A glutamate set among mostly hydrophobic side chains is the most distinctive residue of this site on PduA, a propanediol utilization polyhedral body protein from the Klebsiella/Raoultella group. The binder is a nanobody, numbered sequentially along its chain. All the structures and outcomes here come from computation, and none has been measured.

Target: MKSLGVIETRGLVAAVQAVDAACKSAGVSCIGYRKVGSGLVSVCFEGEISAIHTAIERGVAVAALIDPQVKSLTIARPERSVVDALSTLKGRPPRAERCRAA

Starting nanobody: QVQLQESGGGSVQAGGSLKLSCAASGRTSYISVYGWFRQAPGQDREFVATIILHHLTVYADSVKGRFTISRDNAKNTGYLQMNSLKPEDTAVYYCAANTPSTIDGLRGYDYWGQGTQVTVSS

A model of the two together, with the target as the first chain:
Amino acid sequence: MKSLGVIETRGLVAAVQAVDAACKSAGVSCIGYRKVGSGLVSVCFEGEISAIHTAIERGVAVAALIDPQVKSLTIARPERSVVDALSTLKGRPPRAERCRAA
Amino acid sequence: QVQLQESGGGSVQAGGSLKLSCAASGRTSYISVYGWFRQAPGQDREFVATIILHHLTVYADSVKGRFTISRDNAKNTGYLQMNSLKPEDTAVYYCAANTPSTIDGLRGYDYWGQGTQVTVSS
Repeated sequence: MKSLGVIETRGLVAAVQAVDAACKSAGVSCIGYRKVGSGLVSVCFEGEISAIHTAIERGVAVAALIDPQVKSLTIARPERSVVDALSTLKGRPPRAERCRAA
Repeated sequence: QVQLQESGGGSVQAGGSLKLSCAASGRTSYISVYGWFRQAPGQDREFVATIILHHLTVYADSVKGRFTISRDNAKNTGYLQMNSLKPEDTAVYYCAANTPSTIDGLRGYDYWGQGTQVTVSS
């Protein structure tokens, strides 16, 4: 069972940078992207819990250079209903290549 | 530490509405998630709804279309608007919350309220 990570930024630029950094730093996949109102963008990642922690730490660090109020949350062992809801986020993923941790 | 206090429970007729509140106090400069759960006598506590960060919402199938979770960050308060109430919605409703950290299903919330009774009569 995989864990989820969520990063919420003000503006798309910070979100794209967060996705890029997160995916390059750890073996996670971006599974959802959504403009969530008021200029906020959410991106969601799936992976093993340790990979999610690394990806979130790195993604938040990079996003914070653009959006100092960036927020995040990790969901370990998410219930299927949570996974399903977050997997159906609307919109195209930011342009970021999936990355694997070294 | 964070303390949560539910309010807004009570008795209503089937088809009625109630709005629950969950006031957070203590070290609450940021709450990353509010959740609502319920437990009827002799049953396990069940998930009702969660709001993750500002707007990401998840609902149990049994309440979709009838309940709405929301939050007001200026007041450090989460809300559950319950419409079209049915007798099977009768339960003690618990608020749960977390600061920026990891949550783990029903056990992953670090902070829980004491519960507020909701009774729906036919």

That glutamate is target E8. The binder's CDR2 covers it, along with target V6, V36, L40, S42 and L86. CDR3 pairs backbone to backbone with the target strand at T74 and A76, and CDR1 touches target K71. Each trial is compared with the baseline, meaning the best design so far.

The first trial is T99W in CDR3, and for predicted binding it is a probable wash. Neither threonine nor tryptophan keeps a steady hold on the target, so the large ring apparently has nothing to work with. The baseline stays.

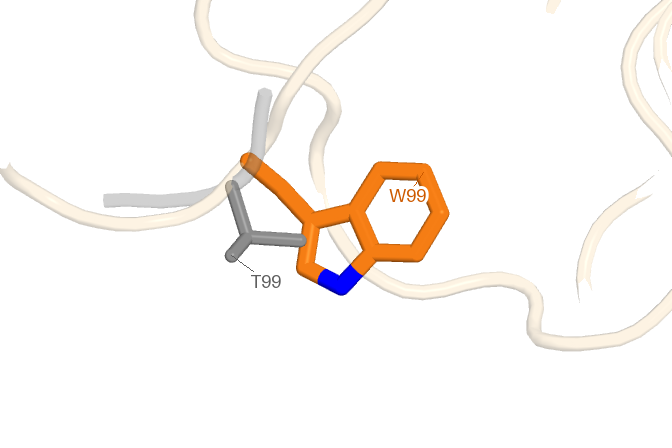
T99W, with no target residue near enough to draw; close-ups show the old side chain in gray, the new one in orange and target residues in blue. These views use one predicted model apiece and draw its polar contacts as dashes; only those that persist from model to model count as bonds in the text.

The thing to know about V33L+L53E is that it is predicted to weaken the interaction greatly. In the baseline, binder V33 in CDR1 grazes target L73, and binder L53 in CDR2 rests on target V6 and E8. The variant has no reliable docking. Putting a carboxylate beside E8 in place of a hydrophobic contact is a plausible cause, though V33L may contribute.

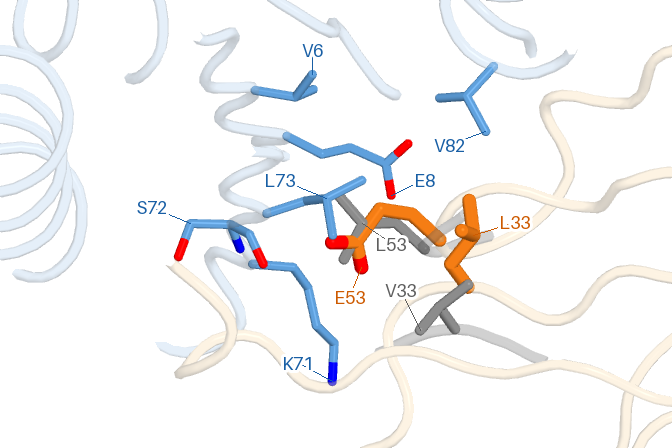
V33L+L53E near target V6, E8, K71 and L73.

On this prediction, V33R+T57S would make binding no different. Binder R33 lies against target L73 and I75, while position 57 in CDR2 trades a faint touch on target A85 for one on R34. The pose shifts, adding contacts with target V6, K71 and V82 but loosening CDR3 from L73 and T74. Gains and losses seem to cancel, and the pair is not kept.

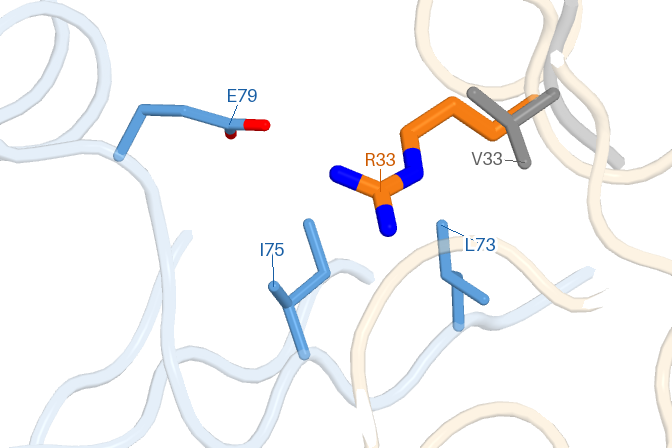
V33R beside target L73, I75 and E79.

Owing to I52S+G105A, the modelled complex weakens sharply, and no dependable pose remains. Binder I52 in CDR2 had leaned on target L73, and G105 in CDR3 had skimmed target A76, R77 and E79. Serine gives up hydrophobic bulk and alanine may crowd a tight turn, so either could be responsible.

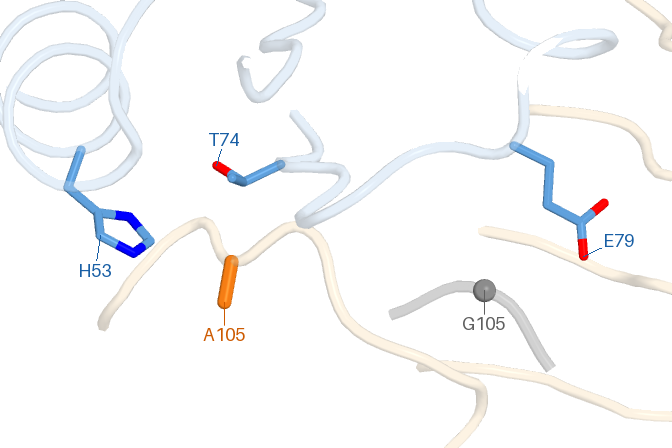
G105A laid onto the baseline pose, with target H53, T74 and E79.

If the binder takes on Y30G+I103L, its engagement with the target will likely be preserved. Glycine in CDR1 gives up the contact with target K71. In CDR3, L103 loses target I75 but keeps L73 and the backbone hydrogen bonds to T74 and A76, which may be what matters most. The baseline is unchanged.

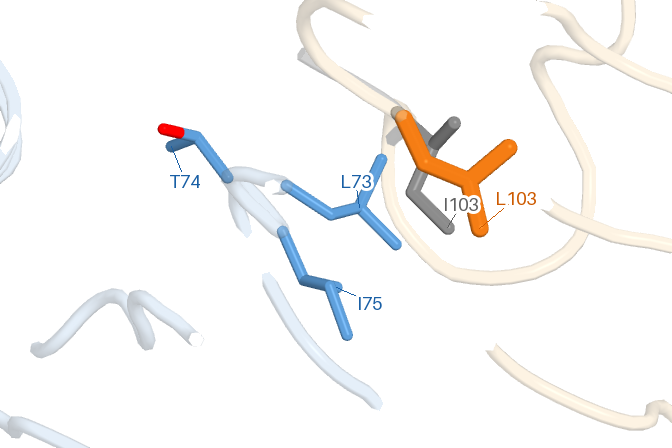
I103L beside target L73, T74 and I75.

Next is L53N+H54F, a probable large impairment of predicted binding. Binder L53 had covered target V6 and E8, while H54 hydrogen-bonded to E8 and touched target L40. Asparagine is a poor substitute for a greasy side chain, and phenylalanine has no polar group to offer. Both may hurt, but the variant has no trustworthy pose to inspect.

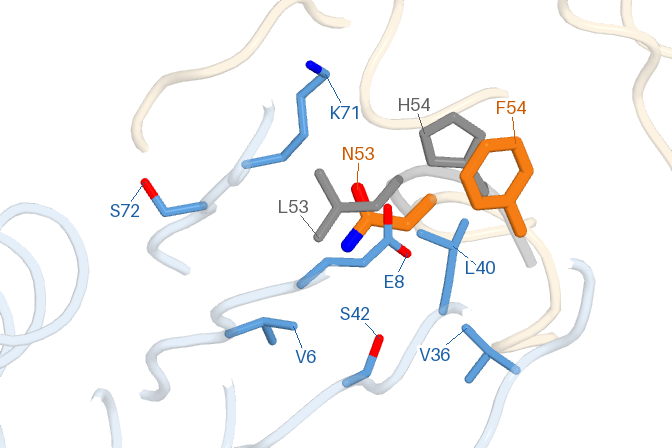
L53N+H54F with target V6, E8, L40 and K71.

The thing to know about S32I+L56I is that it weakens the predicted interaction, leaving the docking uncertain. Binder S32 in CDR1 only brushed target L73, whereas L56 in CDR2 nestled against target V6, S42 and L86. Isoleucine branches closer to the backbone and may fit that hollow poorly, although added bulk at 32 could also be the trouble.

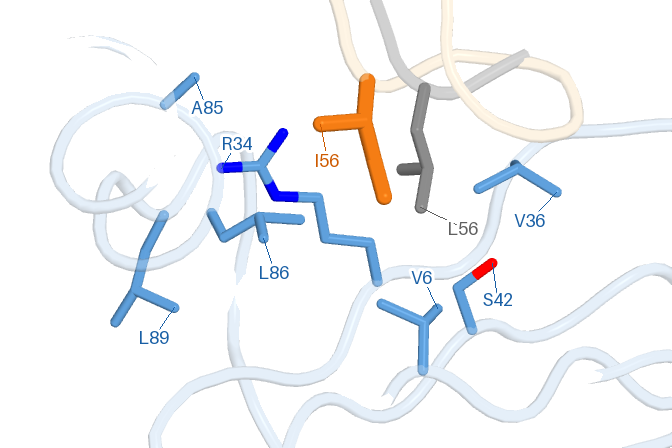
L56I among target V6, R34, S42 and L86.

On this prediction, I103V would make binding stronger. Valine keeps the isoleucine's packing against target L73 and I75, and its backbone bonds to T74 and A76. The contacts don't explain the gain, though a smaller β-branched residue may sit more easily in the paired strand. I103V joins the baseline.

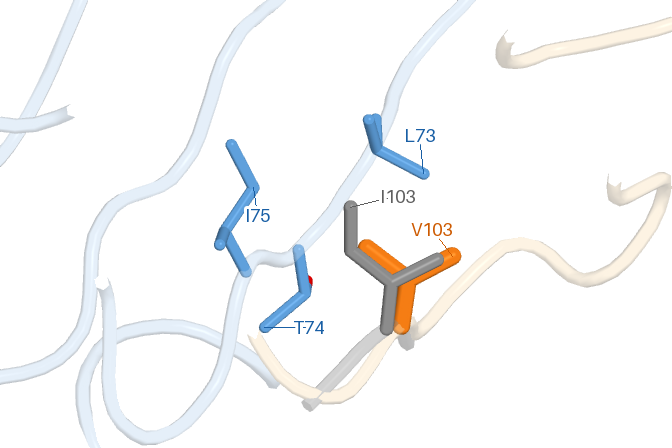
I103V against target L73, T74 and I75.

Owing to D104E+G105F, the complex is expected to weaken severely. In the baseline, binder D104 forms a salt bridge with target R77, and G105 makes a backbone hydrogen bond to target A76. The variant finds no convincing pose. Glutamate retains the charge, so I suspect the ring replacing glycine, but the two are not separated.

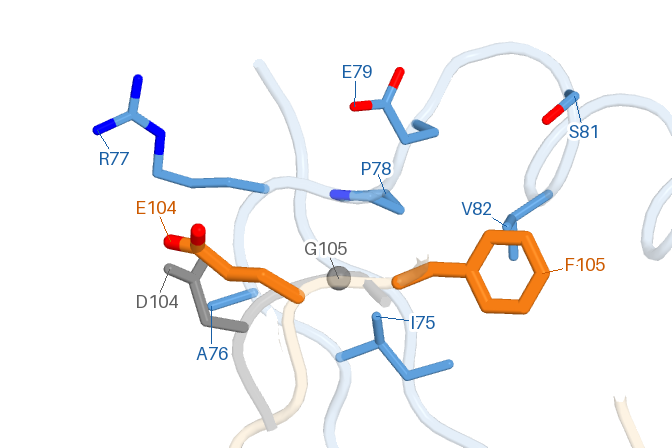
D104E+G105F near target A76, R77, P78 and E79.

If the binder takes on I52L+H55S, both in CDR2, its engagement will likely be enhanced. Binder I52 now only grazes target L73, I75 and V82, whereas L52 settles onto L73. S55 keeps the histidine's contact with target V36 and adds a hydrogen bond to target S42. Either replacement could account for the gain, and both go into the baseline.

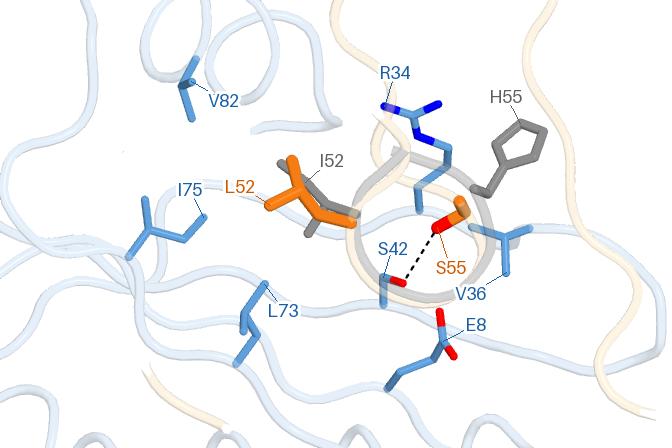
I52L+H55S with target V36, S42, L73 and I75.

S32A+L56F comes out of the model as a probable major impairment. Binder position 32 still just brushes target L73. F56 keeps the leucine's contact with target L86 and also reaches R34 and S42, but over in CDR3, binder R107 loses contacts with target R77 and E79. The ring may be levering the binder out of position, though it is not tested alone.

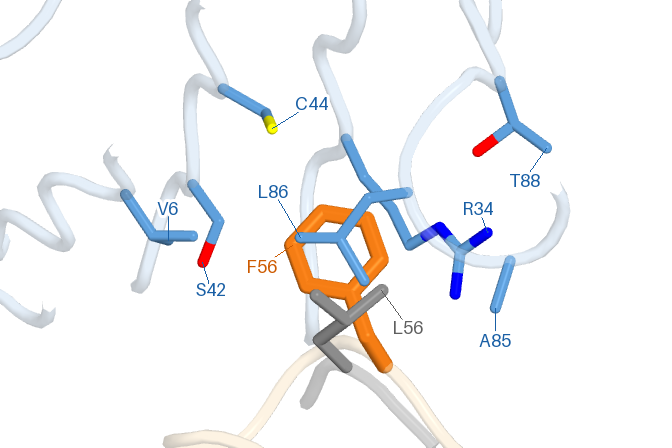
L56F among target R34, S42, A85 and L86.

The thing to know about T102I is that it greatly weakens the predicted interaction. The CDR3 threonine sits against target T74, while isoleucine only skims L73 and T74. Farther along, binder L106 and R107 lose hydrogen bonds to target E79 and R77. The larger, nonpolar side chain seems to disturb how the loop lies.

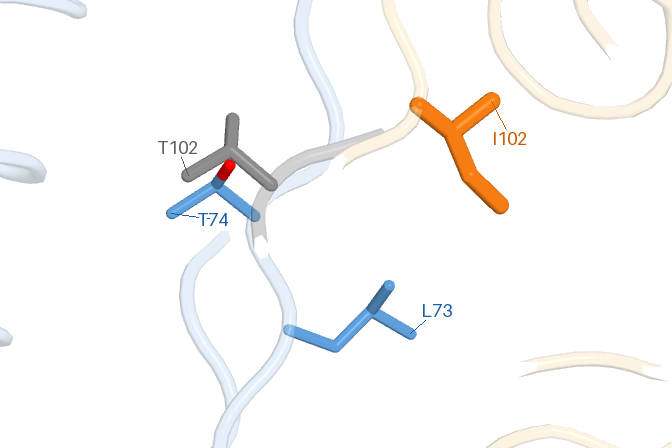
T102I beside target L73 and T74, with the old binder laid onto the new pose.

On this prediction, R107G would make binding much weaker. The CDR3 arginine sits near the like charge of target R77, but it bonds to that residue's backbone and forms a salt bridge with target E79. Glycine holds on to neither. Binder G105 and L106 also lose backbone bonds to target A76 and E79, suggesting that a substantial side chain here steadies the loop.

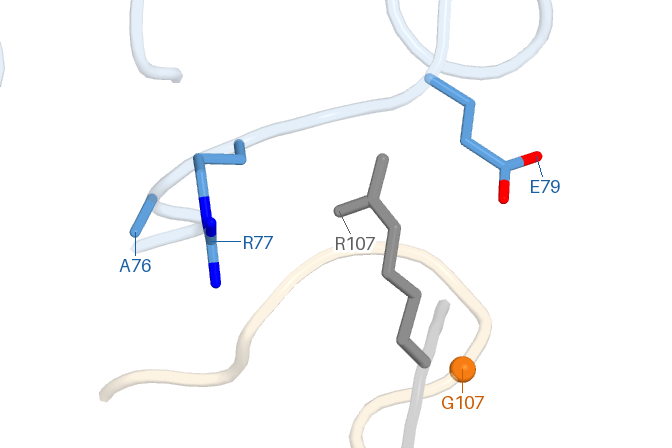
R107G near target A76, R77 and E79.

Owing to H54D, the modelled complex strengthens. Aspartate keeps the backbone hydrogen bond to target E8 and exchanges packing on target L40 for a salt bridge with K71. That attraction apparently outweighs having a like charge near E8. Binder S55 gains a backbone bond to E8 too, and binder L56 and V58 reach target R34 and A85. H54D enters the baseline.

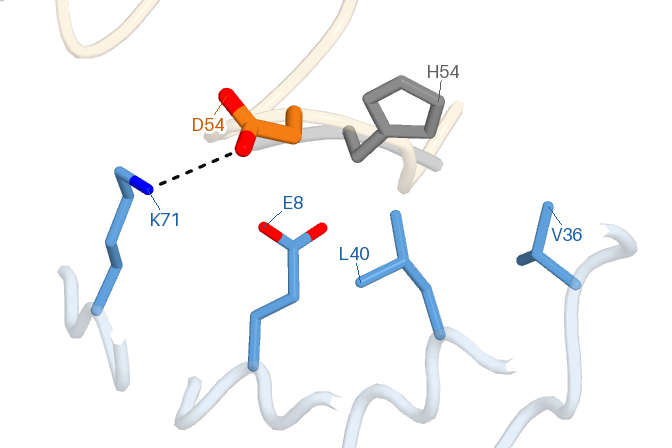
H54D with target E8, V36, L40 and K71.

If the binder takes on Y30F+L53M, its engagement will likely be badly impaired. F30 loses the tyrosine's contact with target K71, while M53 touches target V6, E8, K71, S72 and L73 just as leucine does. Binder S55 and R107 lose backbone bonds to target E8 and E79. Since the earlier pair containing Y30G was tolerated, methionine is the likelier cause, though that remains an inference.

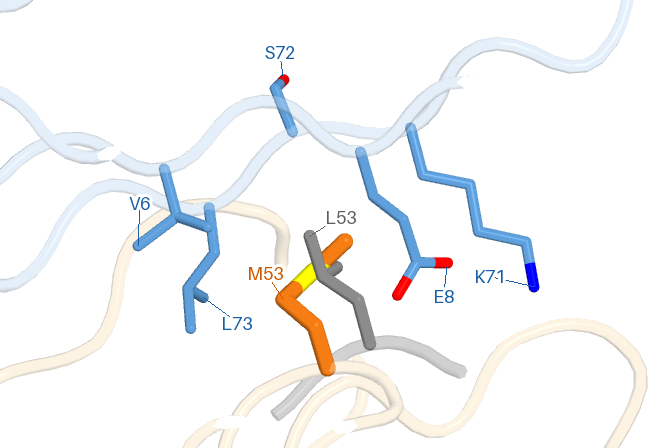
L53M against target V6, E8, K71, S72 and L73.

T102I returns on the updated baseline, and the prediction is a probable large impairment. This time isoleucine keeps the contact with target T74 and adds target H53, yet binder G105 and L106 lose their backbone bonds to target A76 and E79. As before, the cost seems to fall farther along CDR3.

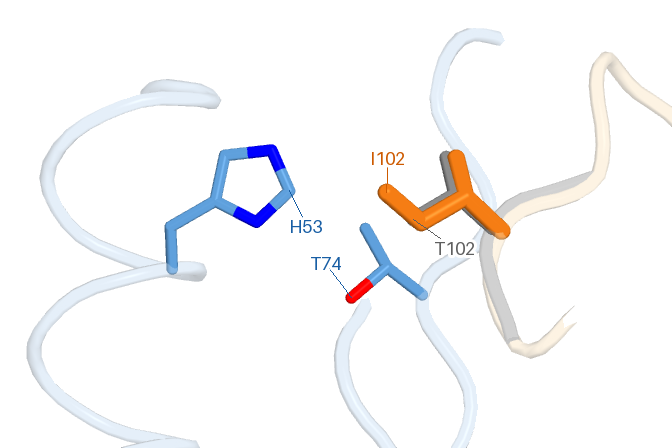
T102I beside target H53 and T74.

The thing to know about S101R is that it weakens the computed interaction. Serine and arginine make the same backbone hydrogen bond from CDR3 to target T74, and the long charged side chain finds no partner. The contacts offer no clear reason for the loss.

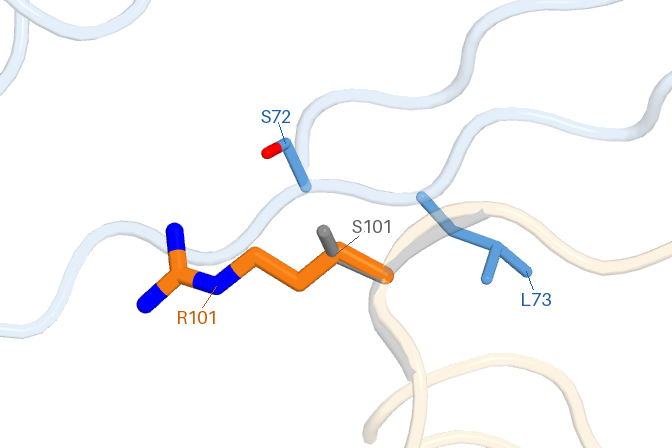
S101R near target S72 and L73.

On this prediction, P100Y+R107Y would make binding no different. Binder position 100 in CDR3 grazes target L73 either way. Y107 gives up the salt bridge with target E79, but keeps the packing and backbone bond there and adds a hydrogen bond to target S81. Positive charge therefore looks dispensable if the side chain still covers E79. The pair is not adopted.

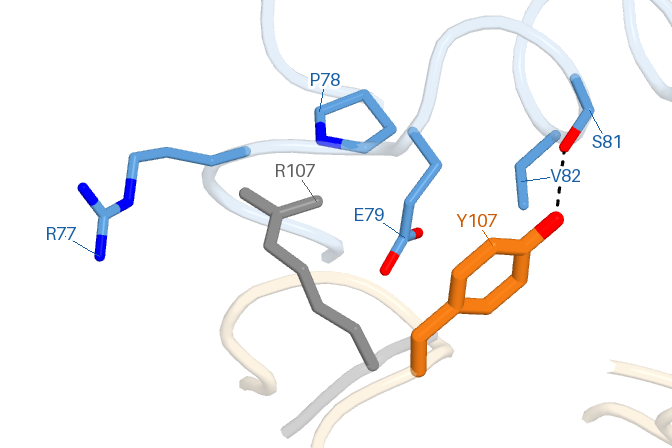
R107Y with target R77, E79, S81 and V82.

The best design overall carries I52L+H54D+H55S+I103V. It is predicted to bind far better than the starting nanobody, with a confidently modelled interface.

Final sequence: QVQLQESGGGSVQAGGSLKLSCAASGRTSYISVYGWFRQAPGQDREFVATILLDSLTVYADSVKGRFTISRDNAKNTGYLQMNSLKPEDTAVYYCAANTPSTVDGLRGYDYWGQGTQVTVSS

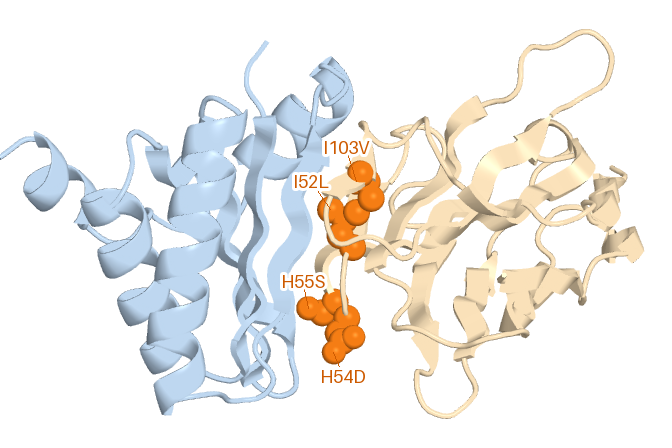
The whole final complex, with the target pale blue, the binder pale orange and the side chains that differ from the start as orange spheres.

For this target, the predictions favor a CDR2 that combines hydrophobic packing with small polar side chains. That means leucines at binder 52, 53 and 56 to cover target V6, L73 and L86, aspartate at 54 to pair with target K71, and serine at 55 to hydrogen-bond near target E8. In CDR3, they favor keeping the backbone bonds to target T74, A76 and E79, with serine at binder 101, threonine at 102, valine at 103, glycine at 105, and a large side chain such as arginine or tyrosine at 107.

The clearest replacements to avoid are S101R, T102I and R107G, each predicted to weaken binding on its own. Departures from binder L53, L56 and G105 also look risky, although those are only tried in pairs. Extra bulk deserves caution here, because a new local contact can come at the expense of the hydrogen bonds along CDR3.